The target was fructokinase from Bermanella, represented by a sequence that may cover only one domain of the protein.

Target sequence: MQEQANYNEKRQFVRKTLYTQVTLFEQNSMTCLGLMADYSEGGLMLSSYQPLEIEKEYDVLMMDLPNNIGRKRIGHIKIKSVWCKQISNTQYGVGFMLISSDKSAQSMFASYDAEYYALLKKHPNESTDKFT

Starting 86-residue minibinder: GKVKLIVKLEDGREITLELSEEYIKEAKAYIEKVKKSSKNSKEFKENYLELMSFLAQFIMPSVNDKITQKDFRKIVMDIIEFVEKQ

Structure prediction before any mutation:
């Protein structure tokens, strides 16, 4: 009898919203693929004007732009499209598995994490106190 | 202070964009960085991506129509041309 590691793989990565606009480009063509809508440790979602092929690997440059403090950053990631569906009348959501990221991209994700968790604290969960 | 730019898509639809004086000034700065860059350099590629990111972050929430990649490039080029004439 062969037990697979499916029980060990039930953990879910937390999907986190972005508070910084991040643009994705296909590296070789420099084509704008769209804007990153959310992300996790294992993946990300892109908002796009057009559907993208599923099960396709992309070498991608991700860029956030300087705001008033002037901090543009460029990260390189390799991602694989997993799903694509229409999310509004005009746009598609494309889900990706994250295959790899360079150090700049890792630093960018770390800063998005810091912003996400800092902003999450703005609304304390007073009602959750009732469940324990 | 906003200025209207009308972009005609390939299929005949018209997209109206409203550009503030501040947006036009910022766009000019990004365009100048690209123009000053050596074409075959890492600097050019980075400045080009910076300009495209700046434009994309405006275009995507402003355009409430289905558009193609060709339409997106048309909108980008029209903004650049318009801004350079201002």
């Amino acid at each position: 009898m062969q037990e697979q590691a499916n029980y060990n793989e039930k953990r879910q990565f937390v999907r986190k919203t972005l508070y910084t606009q991040v643009t994705l480009f296909e590296q070789n063509s420099m084509t704008c693929l769209g804007l990153m809508a959310d992300y996790s440790e294992g993946g990300l979602m892109l908002s796009s004007y057009q559907p993208l092929e599923i099960e396709k690997e992309y070498d991608v440059l991700m860029m956030d732009l300087p705001n008033n403090i002037g901090r543009k950053r460029i990260g390189h990631i390799k991602i694989k499209s997993v799903w694509c569906k229409q999310i509004s009348n005009t746009q598609y959501g494309v889900g990706f598995m994250l295959i790899s990221s360079d150090k700049s991209a890792q630093s960018m994700f770390a800063s998005y994490d810091a912003e996400y968790y800092a902003l999450l604290k703005k609304h304390p969960n007073e009602s959750t106190d009732k469940f324990t | 202070g906003k200025v209207k730019l009308i972009v005609k898509l390939e299929d005949g639809r018209e997209i109206t964009l409203e550009l503030s004086e501040e947006y036009i000034k910022e766009a000019k700065a990004y365009i100048e960085k690209v123009k000053k860059s050596s074409k075959n350099s890492k600097e050019f590629k980075e400045n080009y991506l910076e300009l495209m990111s700046f434009l994309a972050q405006f275009i995507m929430p402003s355009v409430n129509d289905k558009i193609t990649q060709k339409d997106f490039r048309k909108i980008v080029m029209d903004i650049i041309e318009f801004v350079e004439k201002q």

The site combined a largely nonpolar strand surface (target T23, F25, G34, L35, M63 and I74) with loops bearing target M30, C32, Y49, L65, I69 and K72. The starting binder met it mainly through helix 2, helped by the following loop and helix 3. Nothing was assayed; all structures and effects on binding were computed. Each round mutated the best design so far, called the reference, and mutations were carried forward only when they improved predicted binding.

In round 1, M60F/F72L was a predicted gain for binding. At the end of binder helix 2, M60 had rested against target G34, L35, S48 and Y49; phenylalanine kept these contacts and added C32. In helix 3, L72 gave up the contact with target C32 and only grazed Y49, while binder S53 lost target L65. A rigid ring may have filled the patch over the target glycine better than methionine, although the two mutations were not separated. Both entered the reference.

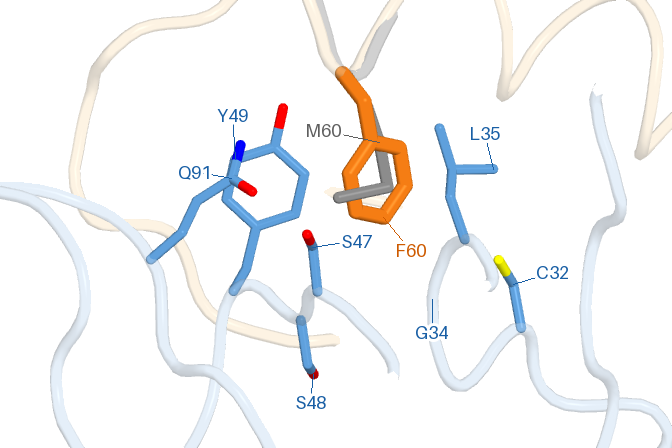
M60F beside target C32, G34, L35, S48 and Y49, with the old side chain gray, the new one orange and target residues blue. Dashes in these pictures mark polar contacts in a single prediction; the text follows the consensus of the predictions, so the two can differ.

The predicted consequence of K33L/F44W in round 2 was strengthened binding. K33, in binder helix 1, had placed a positive charge near target K72. Leucine removed that charge and lay against target I69, whereas W44 in helix 2 merely brushed target M30. Binder Y30 also reached target I69, and binder E50 gained a hydrogen bond to the target G70 backbone. Trading repulsion for nonpolar contact offered a plausible explanation, without excluding a contribution from W44. Both mutations were carried forward.

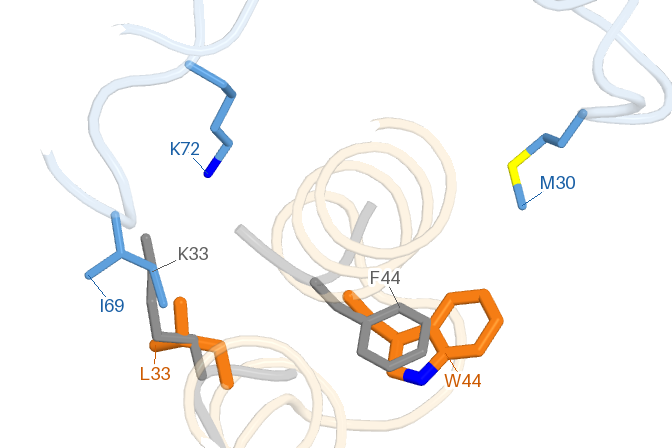
K33L and F44W with target M30, I69 and K72.

In round 3, K4R/S53A produced predicted binding equivalent to that of the reference. Binder position 4, in strand 1, made no lasting target contact with either side chain. In helix 2, alanine gave up the S53 hydrogen bond to target T23 but nestled among target T23, F25, M63 and L65. Nonpolar contact apparently could stand in for the hydroxyl. The reference was unchanged.

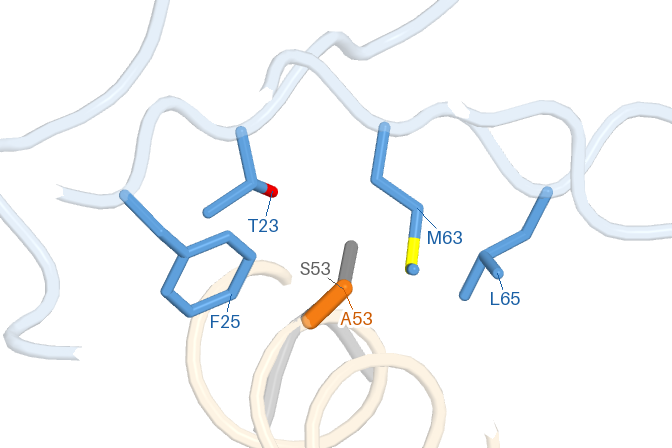
S53A among target T23, F25, M63 and L65.

Against the reference, Y30D/F60N in round 4 was predicted to lose heavily on binding. Binder Y30 had covered target I69, and F60 the patch around target G34 and Y49; the variant could not be placed reliably. Both mutations replaced aromatic rings with small polar groups, which would poorly cover these surfaces, and either could have been responsible.

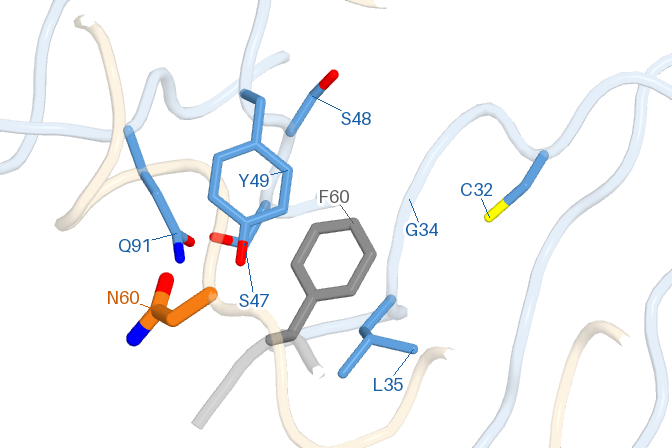
F60N, laid onto the reference pose, near target C32, G34, L35 and Y49.

Checked in silico in round 5, E50D/S53N looked like a downgrade. The shorter D50 in binder helix 2 kept the salt bridge to target K72 but no longer reached target M63, L65 or the G70 backbone. N53 preserved the serine's contacts and added a hydrogen bond to the target D64 backbone. Binder L49 gained target L61, but binder L33, E46 and N47 lost target I69, I74 and K72, respectively. The glutamate's length thus appeared to matter as well as its charge, though the bulkier N53 may have contributed.

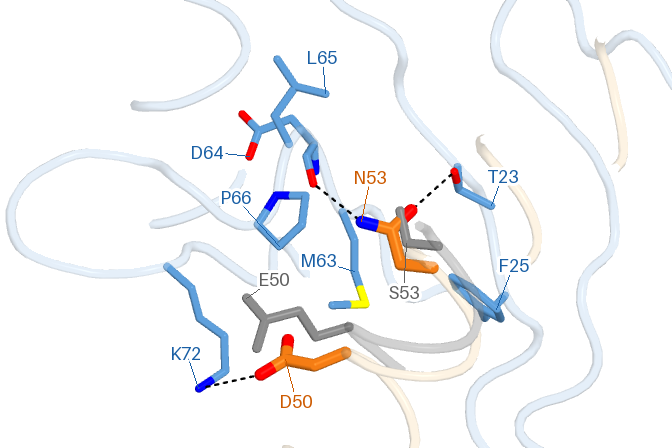
E50D and S53N with target T23, M63, D64, L65 and K72.

The round 6 variant, D65P/I67M, behaved in the model as a severely compromised binder. In the binder loop, D65 had only skimmed target Y49 and T90, while I67 had leaned on target Y49 and formed a backbone hydrogen bond to target Q50. No dependable arrangement emerged for the variant. Proline may have distorted the loop, or methionine may have fitted the tyrosine less well.

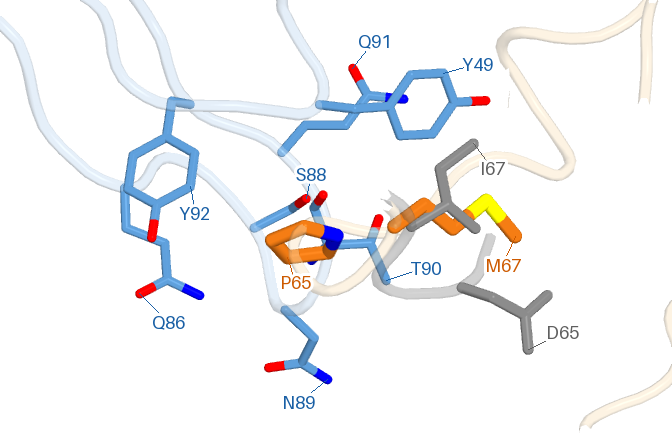
D65P and I67M, laid onto the reference pose, near target Y49, N89 and T90.

In round 7, L49E/L72A was a large predicted loss for binding. L49, in binder helix 2, had sat among target F25, M30 and M63, and L72 against target Y49. The variant's position on the target was uncertain. Burying a carboxylate among an aromatic ring and methionines would be costly, although shortening binder position 72 could also have hurt.

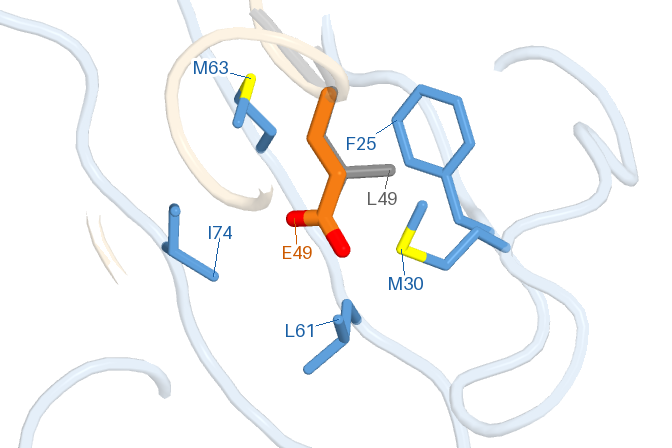
L49E, laid onto the reference pose, among target F25, M30, L61 and M63.

The modelled consequence of D65Y/I67L in round 8 was preserved binding. Binder Y65 remained as peripheral to target Y49 and T90 as the aspartate, and L67 kept both the contact with target Y49 and the backbone hydrogen bond to Q50. Binder Q57 lost its bond to the target Q21 backbone, and binder V63 its packing with target Y49, at no evident net cost. Leucine seemed an adequate substitute for isoleucine, but the pair was not adopted.

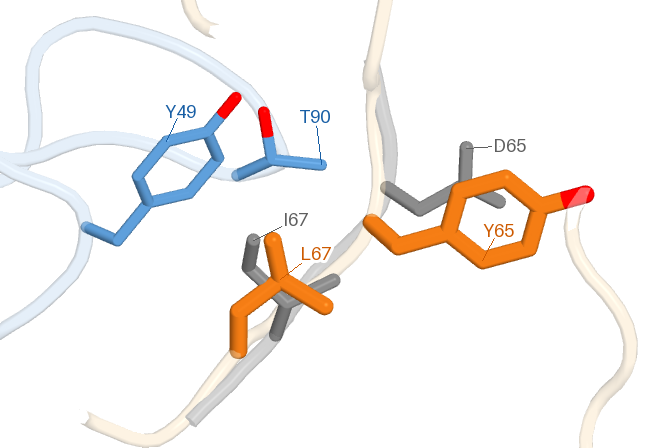
D65Y and I67L beside target Y49 and T90.

In round 9, I15V/Q69R gave much looser predicted binding than the reference. Binder position 15, in strand 2, stayed clear of the target. Q69, in helix 3, had touched target T31 and hydrogen-bonded to the C32 backbone; arginine did neither and only grazed target Q50. Binder N47 also lost its hydrogen bond to target K72. The longer, charged side chain probably fitted poorly, though an effect of I15V on the binder's fold remained possible.

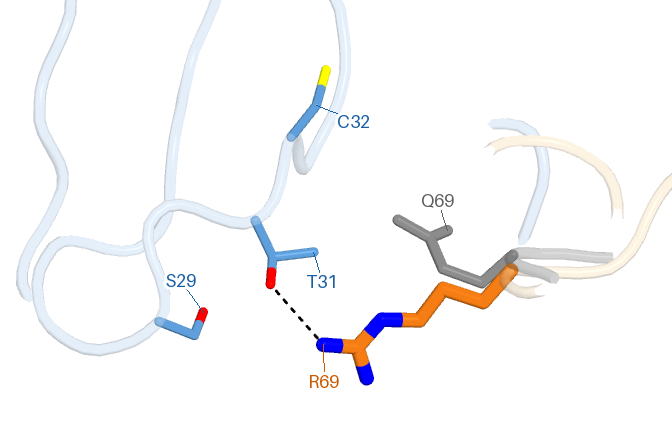
Q69R near target S29, T31 and C32.

Against the reference, F60M/I67S in round 10 was expected to lose by a wide margin. Binder F60 and I67 had both contacted target Y49, and without them the model settled on no reliable complex. Methionine had been accommodated at position 60 in the starting design, which suggested that the small, polar S67, alone or together with loss of the ring, left too little nonpolar contact there.

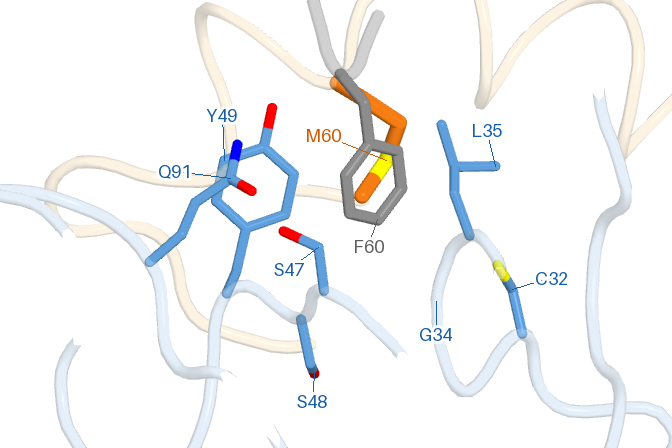
F60M, laid onto the reference pose, near target C32, G34, L35 and Y49.

Evaluated computationally in round 11, F60K/I67L looked like a major downgrade. The binder could no longer be positioned with confidence, leaving no new contacts to examine. Because I67L had been tolerated in round 8, the likelier cause was the lysine, which brought a charge to the uncharged patch of target C32, G34, L35, S48 and Y49 formerly covered by F60.

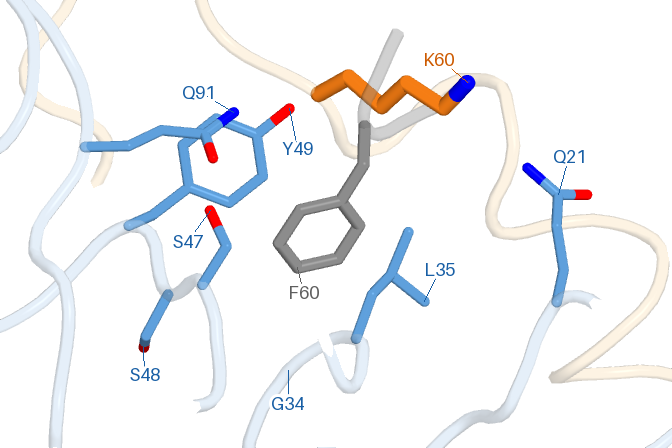
F60K, laid onto the reference pose, near target G34, L35, S48 and Y49.

In round 12, variant S53T/L72F behaved in the model much like the reference. Binder T53 touched target T23, M63 and L65, but lacked the serine's hydrogen bond to T23 and contact with F25. Binder F72 regained target C32 alongside Y49, while binder Y30 and L33 lost target I69 and binder L49 lost target M63. Gains and losses may have cancelled, and the reference stood. The tie also hinted that round 1 owed more to M60F than to F72L.

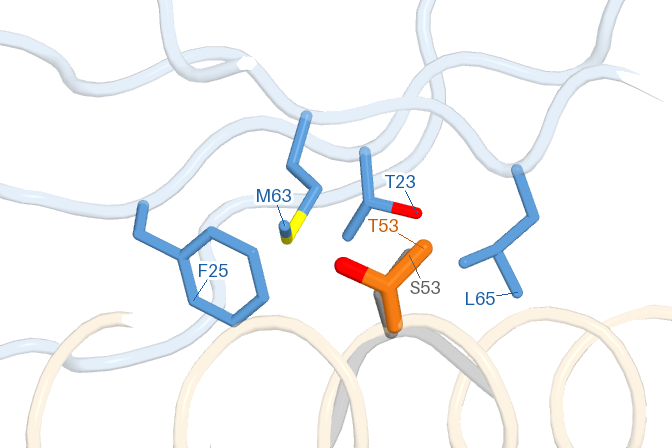
S53T among target T23, F25, M63 and L65.

F54K/K66L, in round 13, was a large loss for predicted binding. F54, in binder helix 2, had made only marginal contact with target L65, and K66, in the loop, had rested on target T90. The variant yielded no trustworthy placement. Such modest contacts did not explain so large an effect; F54 may have supported the binder's own fold.

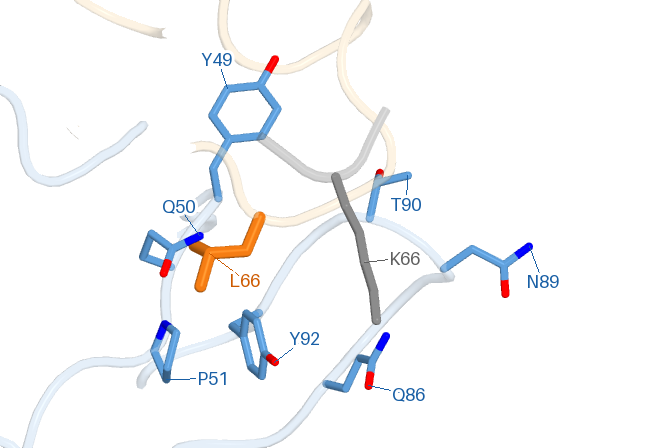
K66L, laid onto the reference pose, near target Y49, N89 and T90.

The computed consequence of E50R/F60Y in round 14 was weakened binding. Binder R50 retained only target M63, giving up L65, the G70 hydrogen bond and the K72 salt bridge. Binder Y60 covered most of the phenylalanine's patch, exchanging target C32 for Q91. Binder Q57 gained a hydrogen bond to target T23, but binder L33 and N47 lost target I69 and K72. Charge reversal beside the target lysine was the more plausible cause, although the added hydroxyl was not tested separately.

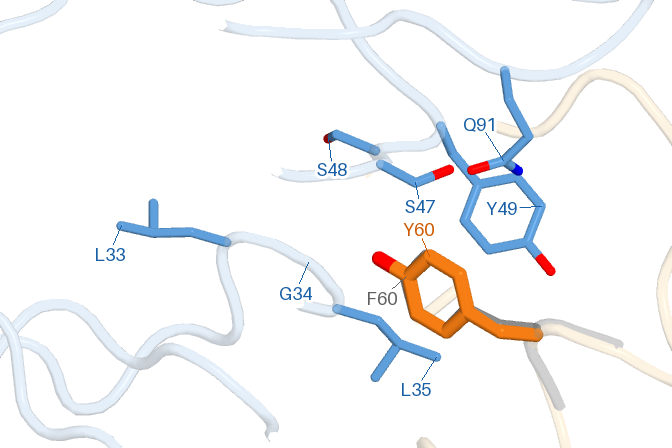
F60Y near target G34, L35, S48, Y49 and Q91.

In round 15, E46I/K66N produced far looser modelled binding than the reference. I46, in binder helix 2, contacted target I74 as the glutamate had. N66 exchanged the lysine's packing with target T90 for glancing contacts with target Y49, N89 and T90, and binder E50 lost its bond to the target G70 backbone. Removing an acid near target K72 may have added to the cost of shortening binder position 66.

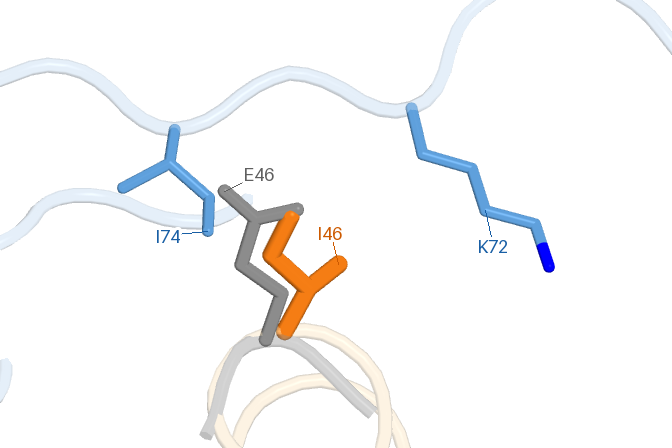
E46I beside target K72 and I74.

Against the reference, Y30F/Y48F in round 16 was predicted to lose substantially. Each mutation removed only a hydroxyl, and binder F30 and F48 still lay against target I69 and M30, respectively. Binder S53 lost target F25, while binder Q57 gained a hydrogen bond to target T23. These small changes did not account for the result.

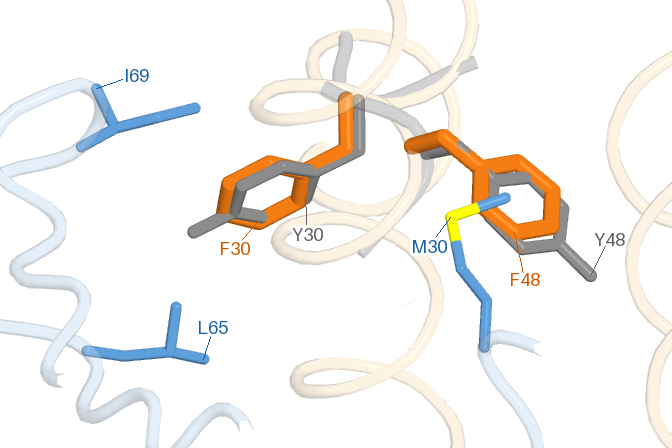
Y30F and Y48F with target M30, L65 and I69.

Checked in silico in round 17, L33P/S53M looked like a steep downgrade. Binder P33 lost the leucine's contact with target I69. M53 touched target T23, M63 and D64, without the serine's hydrogen bond or its contact with F25. Binder Y30, E46 and N47 also lost target I69, I74 and K72, respectively. Proline could have disrupted helix 1, and methionine could have crowded a position where smaller residues had been tolerated.

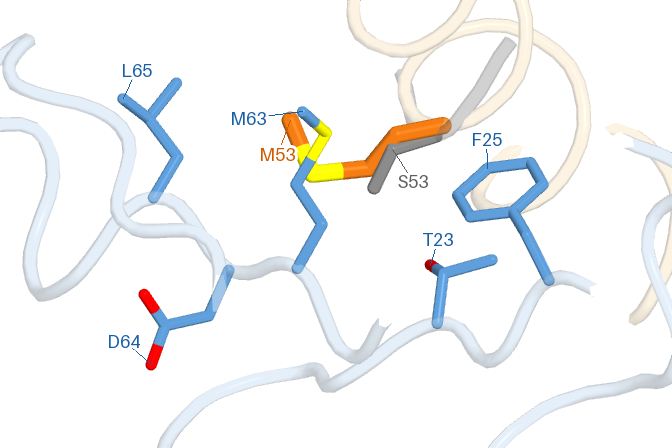
S53M among target T23, F25, M63, D64 and L65.

The round 18 variant, E50P/S53T, was modelled as a greatly compromised binder. Binder P50 still touched target M63 and K72 but lost L65, the salt bridge and the G70 hydrogen bond. T53 made the same contacts as in round 12, while binder L33, E46 and N47 lost target I69, I74 and K72. Since S53T had been tolerated earlier, the proline was the likelier cause, removing the acid and probably straining helix 2.

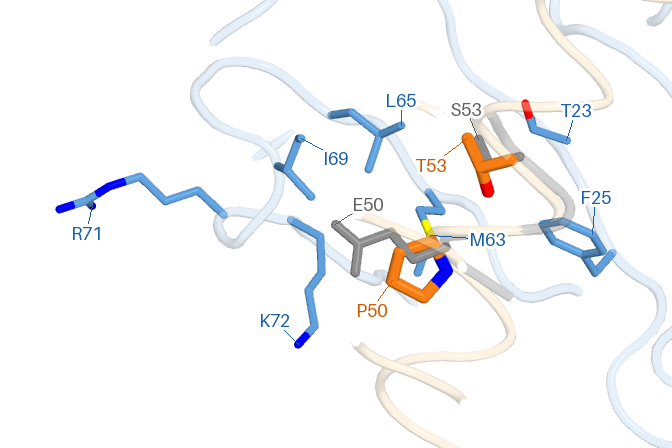
E50P and S53T with target T23, M63, L65 and K72.

The best design overall was the one from round 2, carrying K33L/F44W/M60F/F72L. It was predicted to bind better than the starting design, with a confidently modelled interface.

Final sequence: GKVKLIVKLEDGREITLELSEEYIKEAKAYIELVKKSSKNSKEWKENYLELMSFLAQFIFPSVNDKITQKDLRKIVMDIIEFVEKQ

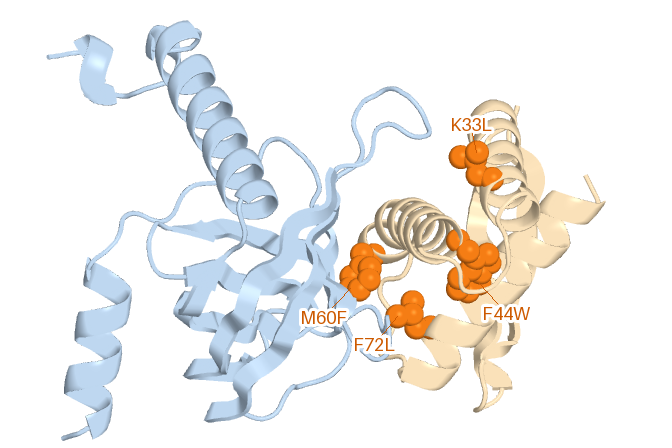
The final complex, with the target pale blue, the binder pale orange and side chains that differ from the start as orange spheres.

Because mutations came in pairs, preferences at single positions remained inferences. The predictions favored a binder whose helix 2 carried the interface: nonpolar L49 among target F25, M30 and M63, a small residue (serine, alanine or threonine) at position 53 near target T23, and phenylalanine at position 60 over target C32, G34, L35 and Y49. Beside target K72, they favored glutamate at binder position 50, long enough also to reach the G70 backbone, and leucine rather than lysine at binder position 33, next to target I69.

Beyond that helix, the predictions favored isoleucine or leucine at binder position 67 and leucine or phenylalanine at 72, both against target Y49, with glutamine at binder position 69 bonded to the target C32 backbone. They also supported retaining binder Y30, E46, Y48, F54 and K66, for less clear reasons. They argued against charged or small polar residues on the nonpolar patches, positive charge near target K72, bulk at binder position 53, and proline in the contacting helices or loop.